# Nanobody replacements against the proteic killer suppression protein

Target, a bacterial proteic killer suppression protein: MEIRFRHRKLANTVNSADLLERRYGPRIARAIRARLAILAAAANLADVPSTPPVRCHQLRADRDEQYAVDLVHPHRLVFEPDDDPIPRLPDGGIDRTRVTAIVVADILDYH

Starting nanobody binder, numbered sequentially: QVQLQESGGGLVQAGGSLRLSCAASGNTDSINMIGWYRQAPGKEREFVAAIFLTFITKYADSVKGRFTISRDNAKNTVYLQMNSLKPEDTAVYYCASGRRKYWGQGTQVTVSS

Folding the sequences together gives this model.
Amino acid sequence: MEIRFRHRKLANTVNSADLLERRYGPRIARAIRARLAILAAAANLADVPSTPPVRCHQLRADRDEQYAVDLVHPHRLVFEPDDDPIPRLPDGGIDRTRVTAIVVADILDYH
Amino acid sequence: QVQLQESGGGLVQAGGSLRLSCAASGNTDSINMIGWYRQAPGKEREFVAAIFLTFITKYADSVKGRFTISRDNAKNTVYLQMNSLKPEDTAVYYCASGRRKYWGQGTQVTVSS
């Protein structure tokens, strides 16, 4: 998929191996890079694994229509569809098979 | 708005090497994927290689092992190192960014036998 970052600071951090490793440590930094490679290689959002270790899933509540993939617990990489218009199923849900672009919103630390 | 400028094309003998550059300028803050495409006379434009960030690369099967894409974020420049060039690599090479929304003007690569 096509990927962009919502925030320049996050993009700059991910692009620097030293900065990424200093920010998150070597294990989480490797996971961030590995997940971004999986997302970039996927043809659409439905092709992103929903099984461990990636465990792509839709978020709820205040992050409705956002998705996450697991990094190293408790960290997750959060993103959303960037297609315009967002592809929809008849019931109004996101059609993941037609999502071909995403924007990375955040890397979160859930406890 | 992003502007892309290719350079480094030219005439080279088969088996030779060239290095193409794609310089990006303008509002590049959200542009994270840059790709190379080529168009030979009478053919459709085809994918060659792409780089996401500095470390995620993809290649067309026809160029794997011969071409290497790289990126220097400090210079906002993407490079295509082309080794073991063949006459069938002759084309105008374009760099593209965003969902191929922004294109350079192209640079001619000619590989003679």

All structures and outcomes here were computed rather than measured, so every binding effect is a prediction.

## Round 1: p.Phe52Trp and p.Arg99Leu

Binder Phe52, in CDR2, rested against target Ile3, Phe5, Leu36 and Ala40. Binder Arg99, in CDR3, hydrogen-bonded to target Glu2 and Asp82, formed a salt bridge with Asp82 and touched Ala101.

Scored against the target, the variant showed a large loss in predicted affinity. No reliable pose emerged, leaving its contacts unknown. Tryptophan may have crowded the hydrophobic patch, while leucine offered the acidic residues no polar partner.

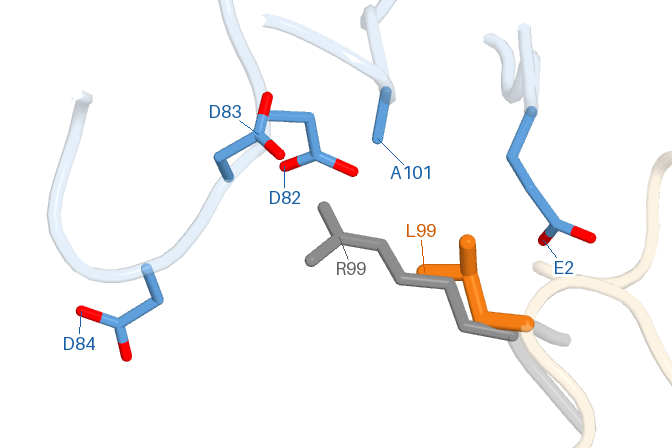
Binder p.Arg99Leu overlaid on the earlier pose, with the old side chain gray, the new one orange, and target residues including Glu2 and Asp82 blue. Here and below, any dashes link polar atoms that lie close in one sampled model; only those that persist from model to model count as bonds in the text.

## Round 2: p.Asp29Ser, p.Phe55Leu and p.Ile56Met

Binder Asp29 formed a salt bridge with target Arg8. Binder Phe55 lay against target Val14 and Arg33, and binder Ile56 against target Leu36 and Ala37.

On assessment, the binder was predicted to underperform the incumbent, still the starting design. Its placement was uncertain. The lost charge or the reshaped hydrophobic surface could have been responsible.

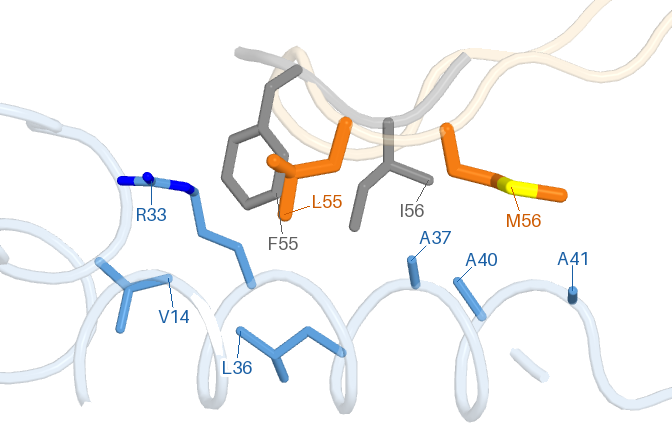
Binder p.Ile56Met and p.Phe55Leu beside target Val14, Arg33, Leu36 and Ala37.

## Round 3: p.Leu53Arg and p.Arg99Asp

Binder Leu53 touched target Phe5 and Asn15, while binder Arg99 engaged target Glu2, Asp82 and Ala101.

Given these replacements, the variant was expected to fall far short of the incumbent in binding. It had no dependable pose. Aspartate probably faced repulsion from the target's acids, and arginine brought charge to a largely nonpolar contact.

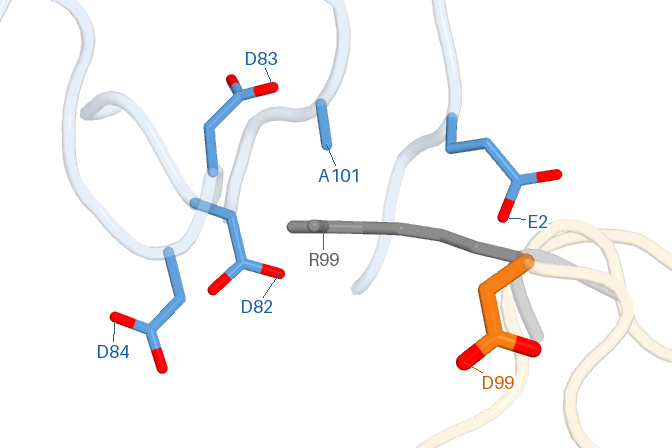
Binder p.Arg99Asp overlaid on the earlier pose near target Glu2 and Asp82.

## Round 4: p.Leu53Ser and p.Arg99His

The same binder residues changed: Leu53, beside target Phe5 and Asn15, and Arg99, beside target Glu2 and Asp82.

The computed result was a large loss in affinity, with no settled pose. Serine would supply little of leucine's hydrophobic surface, and histidine lacks arginine's reach.

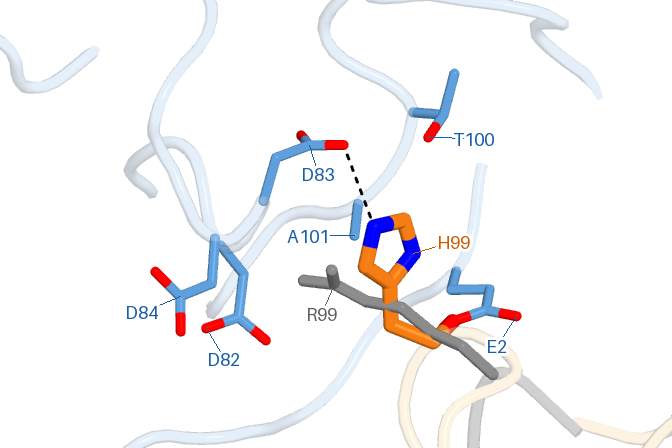
Binder p.Arg99His beside target Glu2, Asp82 and Ala101.

## Round 5: p.Asn32Asp and p.Ile56Val

Binder Asn32, in CDR1, only grazed target Ile3, Arg4 and Phe5. Binder Ile56 touched target Leu36 and Ala37.

This binder was predicted to outperform the incumbent, and both replacements were carried forward. Its Asp32 leaned on target Arg4, hydrogen-bonded to the Phe5 backbone and formed a salt bridge with Arg8. Binder Val56 kept only target Ala37. Elsewhere, binder Met33 and Arg99 gained packing against target Glu2 and Asp82 respectively, while binder Phe52 lost target Ala40.

Aspartate adds negative charge with little change in size, which plausibly suited this basic patch, though its effect was not separated from valine's.

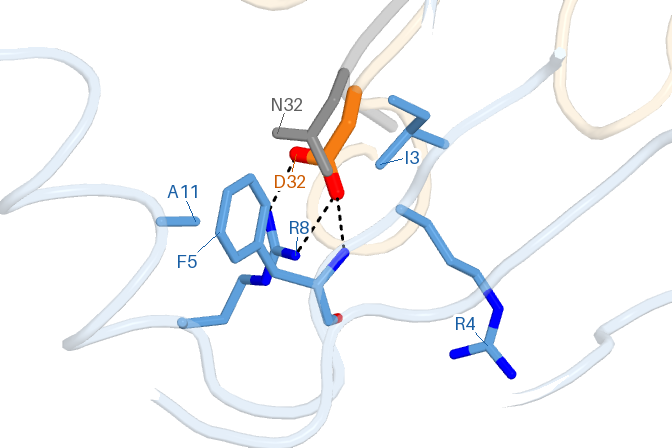
Binder p.Asn32Asp beside target Arg4, Phe5 and Arg8.

## Round 6: p.Leu53Ile and p.Phe55Leu

Binder Leu53 met target Phe5 and Asn15, and binder Phe55 met target Val14 and Arg33.

With these replacements, expected binding fell far below the incumbent's. The variant could not be placed reliably. Both side chains stayed hydrophobic, so shape probably mattered: isoleucine branches closer to the backbone, and leucine lacks a flat ring.

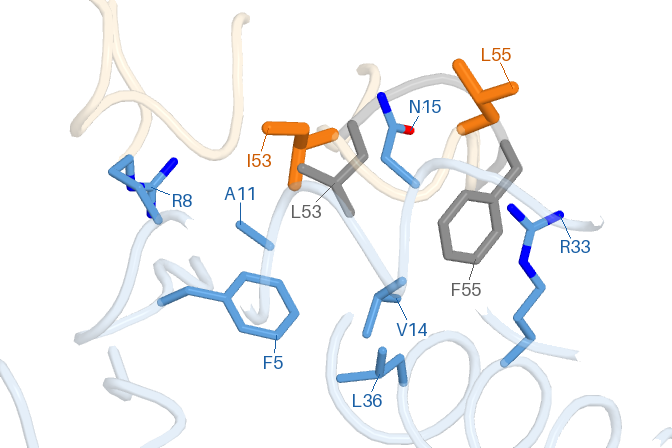
Binder p.Leu53Ile and p.Phe55Leu overlaid on the earlier pose near target Phe5, Val14, Asn15 and Arg33.

## Round 7: p.Phe55His and p.Val56Leu

Binder Phe55 and Val56 lay against target helices, the former at Val14 and Arg33, the latter at Ala37.

Scoring predicted a large loss in affinity, and the pose was unresolved. Histidine kept a ring but may have been too polar, or leucine may have fitted the helix poorly.

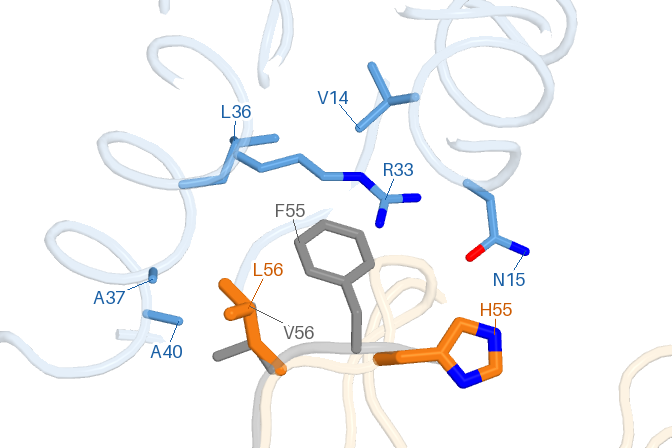
Binder p.Val56Leu and p.Phe55His overlaid on the earlier pose near target Val14, Arg33 and Ala37.

## Round 8: p.Asp29Gln, p.Leu53Ala and p.Phe55Leu

Binder Asp29 now made a backbone hydrogen bond to target Arg8. Binder Leu53 and Phe55 together covered target Phe5, Val14, Asn15 and Arg33.

The binder was predicted to underperform the incumbent by a wide margin, without a trustworthy pose. Shrinking both hydrophobic side chains likely removed useful packing.

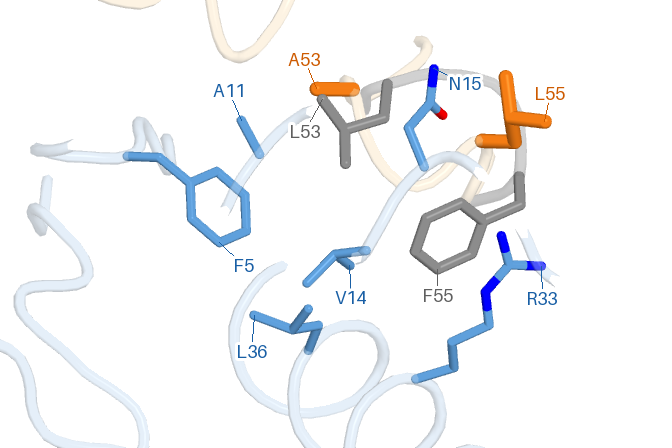
Binder p.Phe55Leu and p.Leu53Ala overlaid on the earlier pose near target Phe5, Val14 and Arg33.

## Round 9: p.Asp32Arg, p.Phe52Leu and p.Arg99Tyr

Binder Asp32 paired with target Arg8, binder Phe52 touched target Ile3, Phe5 and Leu36, and binder Arg99 engaged target Glu2 and Asp82.

The variant was expected to fall far short of the incumbent in binding. No clear pose formed. Charge reversal beside the target's arginines was a plausible cause, although any of the replacements could have contributed.

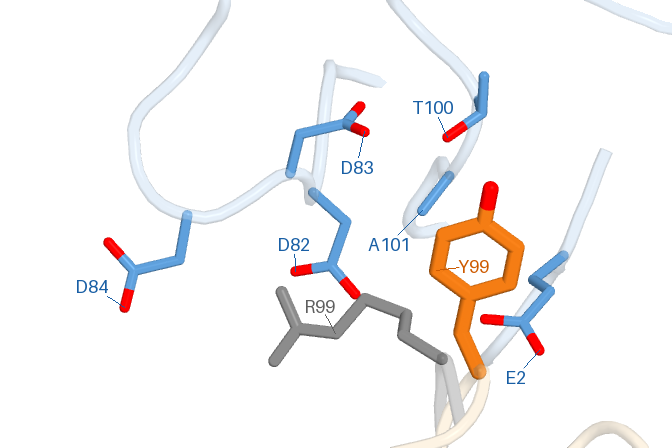
Binder p.Arg99Tyr overlaid on the earlier pose near target Glu2 and Asp82.

## Round 10: p.Ser30Gly and p.Arg99Lys

Binder Ser30 had no lasting target contact. Binder Arg99 lay against target Glu2, Asp82 and Ala101.

The variant showed a gain in predicted affinity and became the incumbent. Binder Gly30 brushed target Arg4. Binder Lys99 kept the hydrogen bonds to target Glu2 and Asp82 but lost packing against Asp82. These contacts did not explain the gain; glycine may have let CDR1 relax.

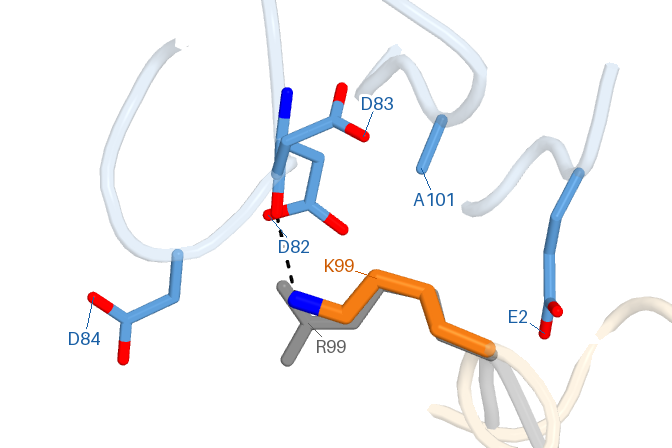
Binder p.Arg99Lys beside target Glu2, Asp82 and Ala101.

## Round 11: p.Gly30Asp and p.Asp32Leu

Binder Gly30 skimmed target Arg4, while binder Asp32 engaged target Arg4, Phe5 and Arg8.

On assessment, the binder was predicted to underperform the incumbent. Its Asp30 found no steady partner, and its Leu32 touched target Arg4 and Phe5 without the hydrogen bond or salt bridge. Binder Asp29 picked up a salt bridge to target Arg8, but binder Phe52, Thr54 and Gly98 lost interactions with target Leu36, Asn15 and Glu2 respectively. Nonpolar packing apparently could not replace aspartate's polar bonds.

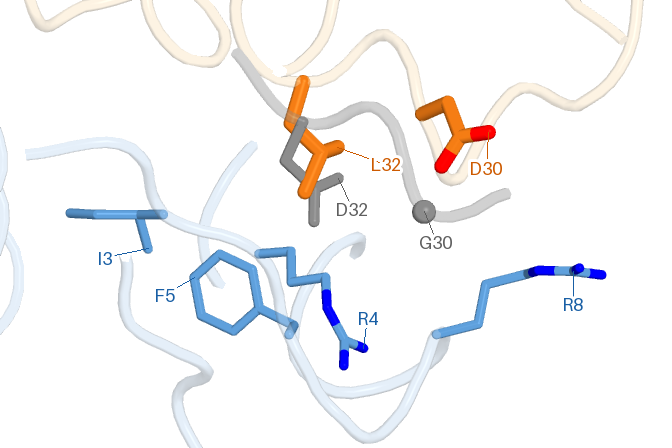
Binder p.Asp32Leu and p.Gly30Asp beside target Arg4, Phe5 and Arg8.

## Round 12: p.Ile34Val, p.Phe52Leu and p.Lys99Arg

Binder Ile34 made no persistent target contact. Binder Phe52 touched target Ile3, Phe5 and Leu36, and binder Lys99 met target Glu2, Asp82 and Ala101.

The variant was expected to surpass the incumbent in binding, and all three replacements were kept. Binder Val34 stayed out of steady contact, and Leu52 retained phenylalanine's partners. Binder Arg99 added packing and a salt bridge with target Asp82, while binder Asp32 and Val56 gained packing against target Phe5 and Leu36 respectively.

The smaller side chains may have let the loops seat more closely, but no single replacement could be credited.

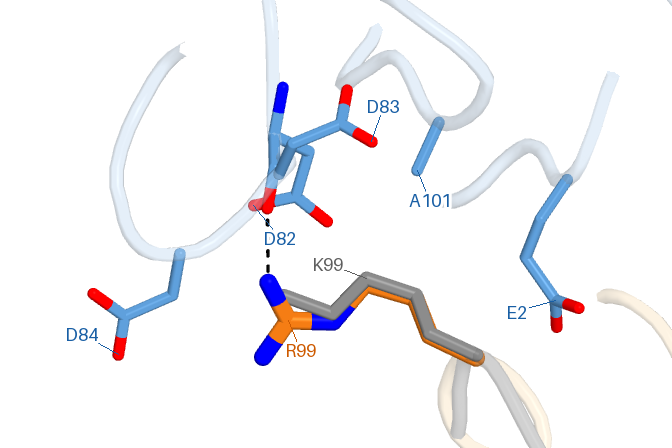
Binder p.Lys99Arg beside target Glu2, Asp82 and Ala101.

## Round 13: p.Asp32Tyr and p.Arg99Lys

Binder Asp32 and Arg99 formed salt bridges with target Arg8 and Asp82 respectively.

Scoring gave a large loss in predicted affinity and no credible pose. Lysine had been tolerated in round 10, so the bulky, uncharged tyrosine was the likelier cause.

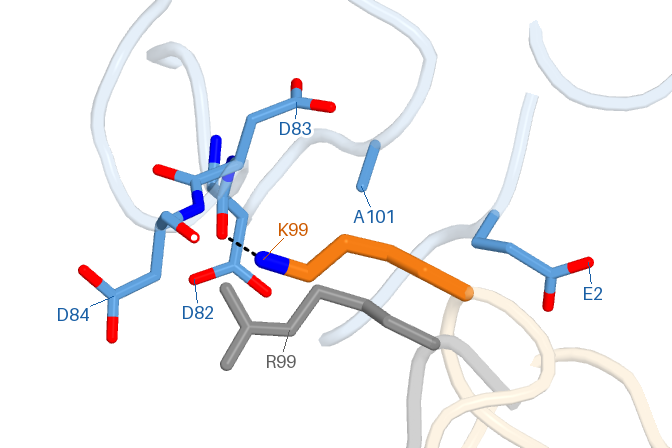
Binder p.Arg99Lys near target Glu2 and Asp82.

## Round 14: p.Asp32Gln, p.Leu53Gln and p.Arg99Lys

The same salt-bridging residues changed alongside binder Leu53, which now touched target Phe5, Val14 and Asn15.

The binder was predicted to trail the incumbent badly, and its position was undetermined. The glutamines removed a negative charge and made a hydrophobic contact polar; either could have hurt.

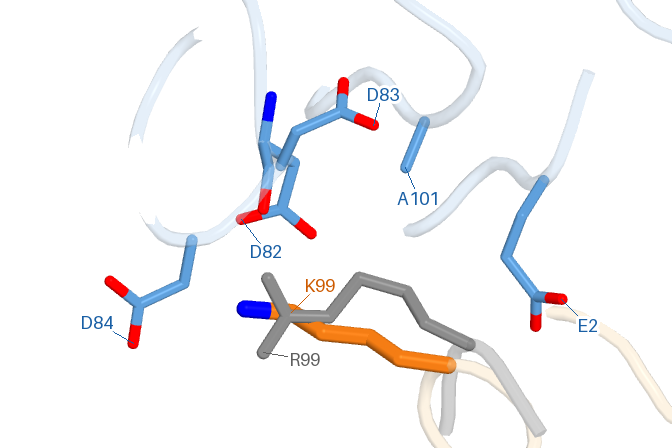
Binder p.Arg99Lys overlaid on the earlier pose near target Glu2 and Asp82.

## Round 15: p.Leu52Met, p.Phe55His and p.Arg99Lys

Binder Leu52 touched target Ile3, Phe5 and Leu36, binder Phe55 met target Val14 and Arg33, and binder Arg99 paired with target Asp82.

Expected binding fell far short of the incumbent's, with no reliable pose. As in round 7, histidine may have weakened nonpolar packing, though methionine's flexibility could also have been costly.

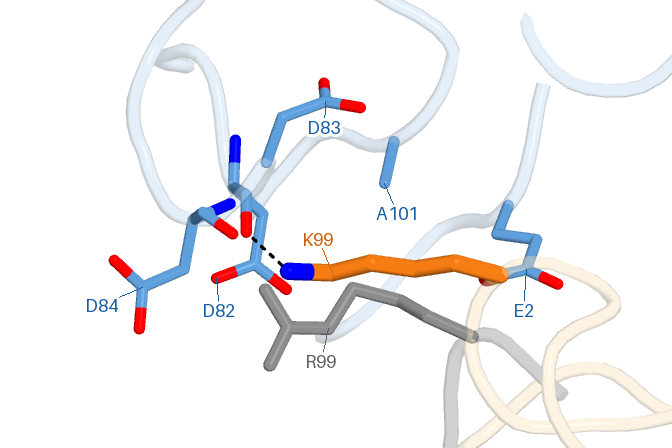
Binder p.Arg99Lys with target Glu2, Asp82 and Ala101.

## Round 16: p.Gly30Glu, p.Thr54Val and p.Arg99Asn

Binder Gly30 grazed target Arg4 and Arg8. Binder Thr54 hydrogen-bonded to target Asn15 through both backbone and side chain, and binder Arg99 engaged target Glu2, Asp82 and Ala101.

Predicted affinity was essentially unchanged, so the incumbent stayed. Binder Glu30 had no steady partner, and Val54 kept the backbone bond and packing with target Asn15. Binder Asn99 merely touched target Glu2 and Ala101. The threonine hydroxyl and arginine salt bridge thus seemed dispensable, unless opposing effects cancelled.

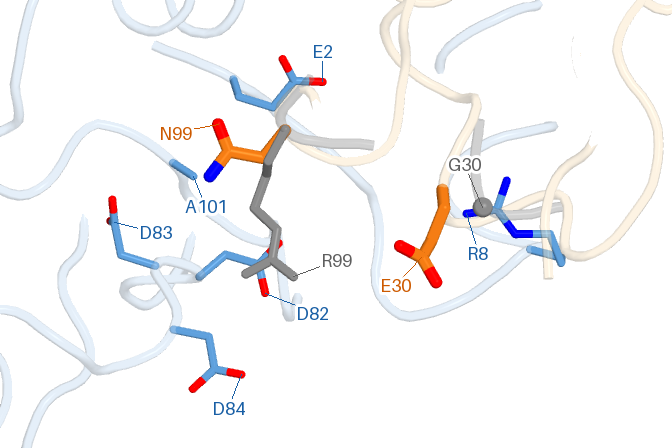
Binder p.Arg99Asn and p.Gly30Glu with target Glu2, Arg8, Asp82 and Ala101.

## Round 17: p.Leu52Gly and p.Ser97Trp

Binder Leu52 sat against target Ile3, Phe5 and Leu36, while binder Ser97 scarcely reached target Glu2.

The binder was predicted to underperform the incumbent severely and had no convincing pose. Glycine probably left a gap over the hydrophobic patch, and tryptophan may have crowded CDR3.

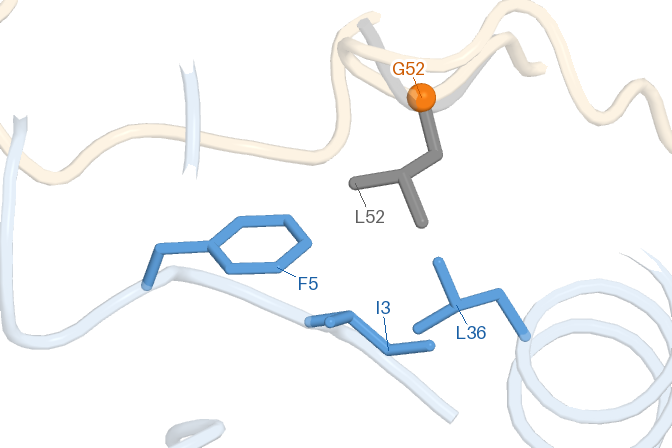
Binder p.Leu52Gly overlaid on the earlier pose near target Ile3, Phe5 and Leu36.

## Round 18: p.Leu52Asn and p.Leu53Met

Together, these binder leucines covered target Ile3, Phe5, Val14, Asn15 and Leu36.

The variant was expected to bind far more weakly than the incumbent, and its placement was unclear. Burying asparagine's polar amide was likely unfavorable, and methionine may not have reproduced leucine's branched shape.

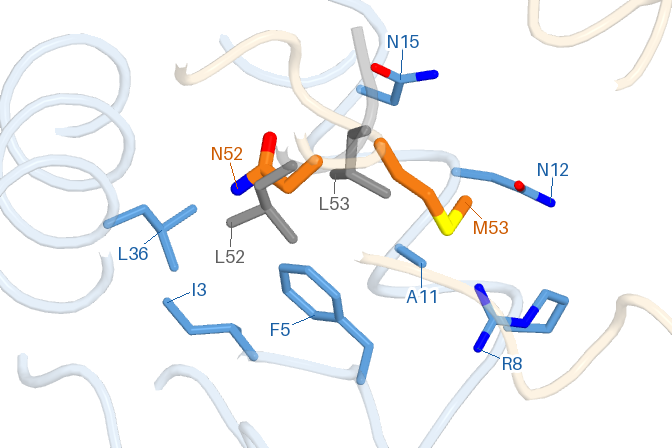
Binder p.Leu53Met and p.Leu52Asn overlaid on the earlier pose near target Ile3, Phe5, Asn15 and Leu36.

## The final design and what the predictions favored

The round 12 design was best overall, with a confidently modeled interface and far better predicted binding than the start. It carried p.Ser30Gly, p.Asn32Asp, p.Ile34Val, p.Phe52Leu and p.Ile56Val.

Final sequence: QVQLQESGGGLVQAGGSLRLSCAASGNTDGIDMVGWYRQAPGKEREFVAAILLTFVTKYADSVKGRFTISRDNAKNTVYLQMNSLKPEDTAVYYCASGRRKYWGQGTQVTVSS

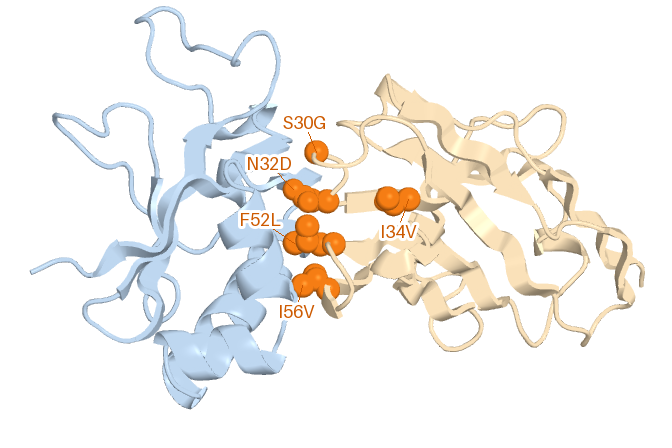
The final complex, with the target pale blue, the binder pale orange and side chains differing from the start as orange spheres.

The predictions favored a closely fitted hydrophobic CDR2: binder Leu52 and Leu53 around target Phe5, binder Phe55 against target Val14 and Arg33, and binder Val56 against target Leu36 and Ala37. Position 52 also accommodated phenylalanine. Binder Met33, Thr54 and Lys58 added contacts with target Glu2, Asn15 and Ala41 respectively.

They also favored complementary charges, with binder Asp32 facing target Arg8 and binder Arg99 facing target Asp82. Position 99 appeared more forgiving, tolerating lysine or asparagine in some combinations.

The predictions disfavored variants that gave up binder Asp32, Leu53 or Phe55, put tryptophan, methionine, glycine or asparagine at 52, or put leucine, aspartate, histidine or tyrosine at 99. Because replacements always came in groups, each of these preferences remained an inference.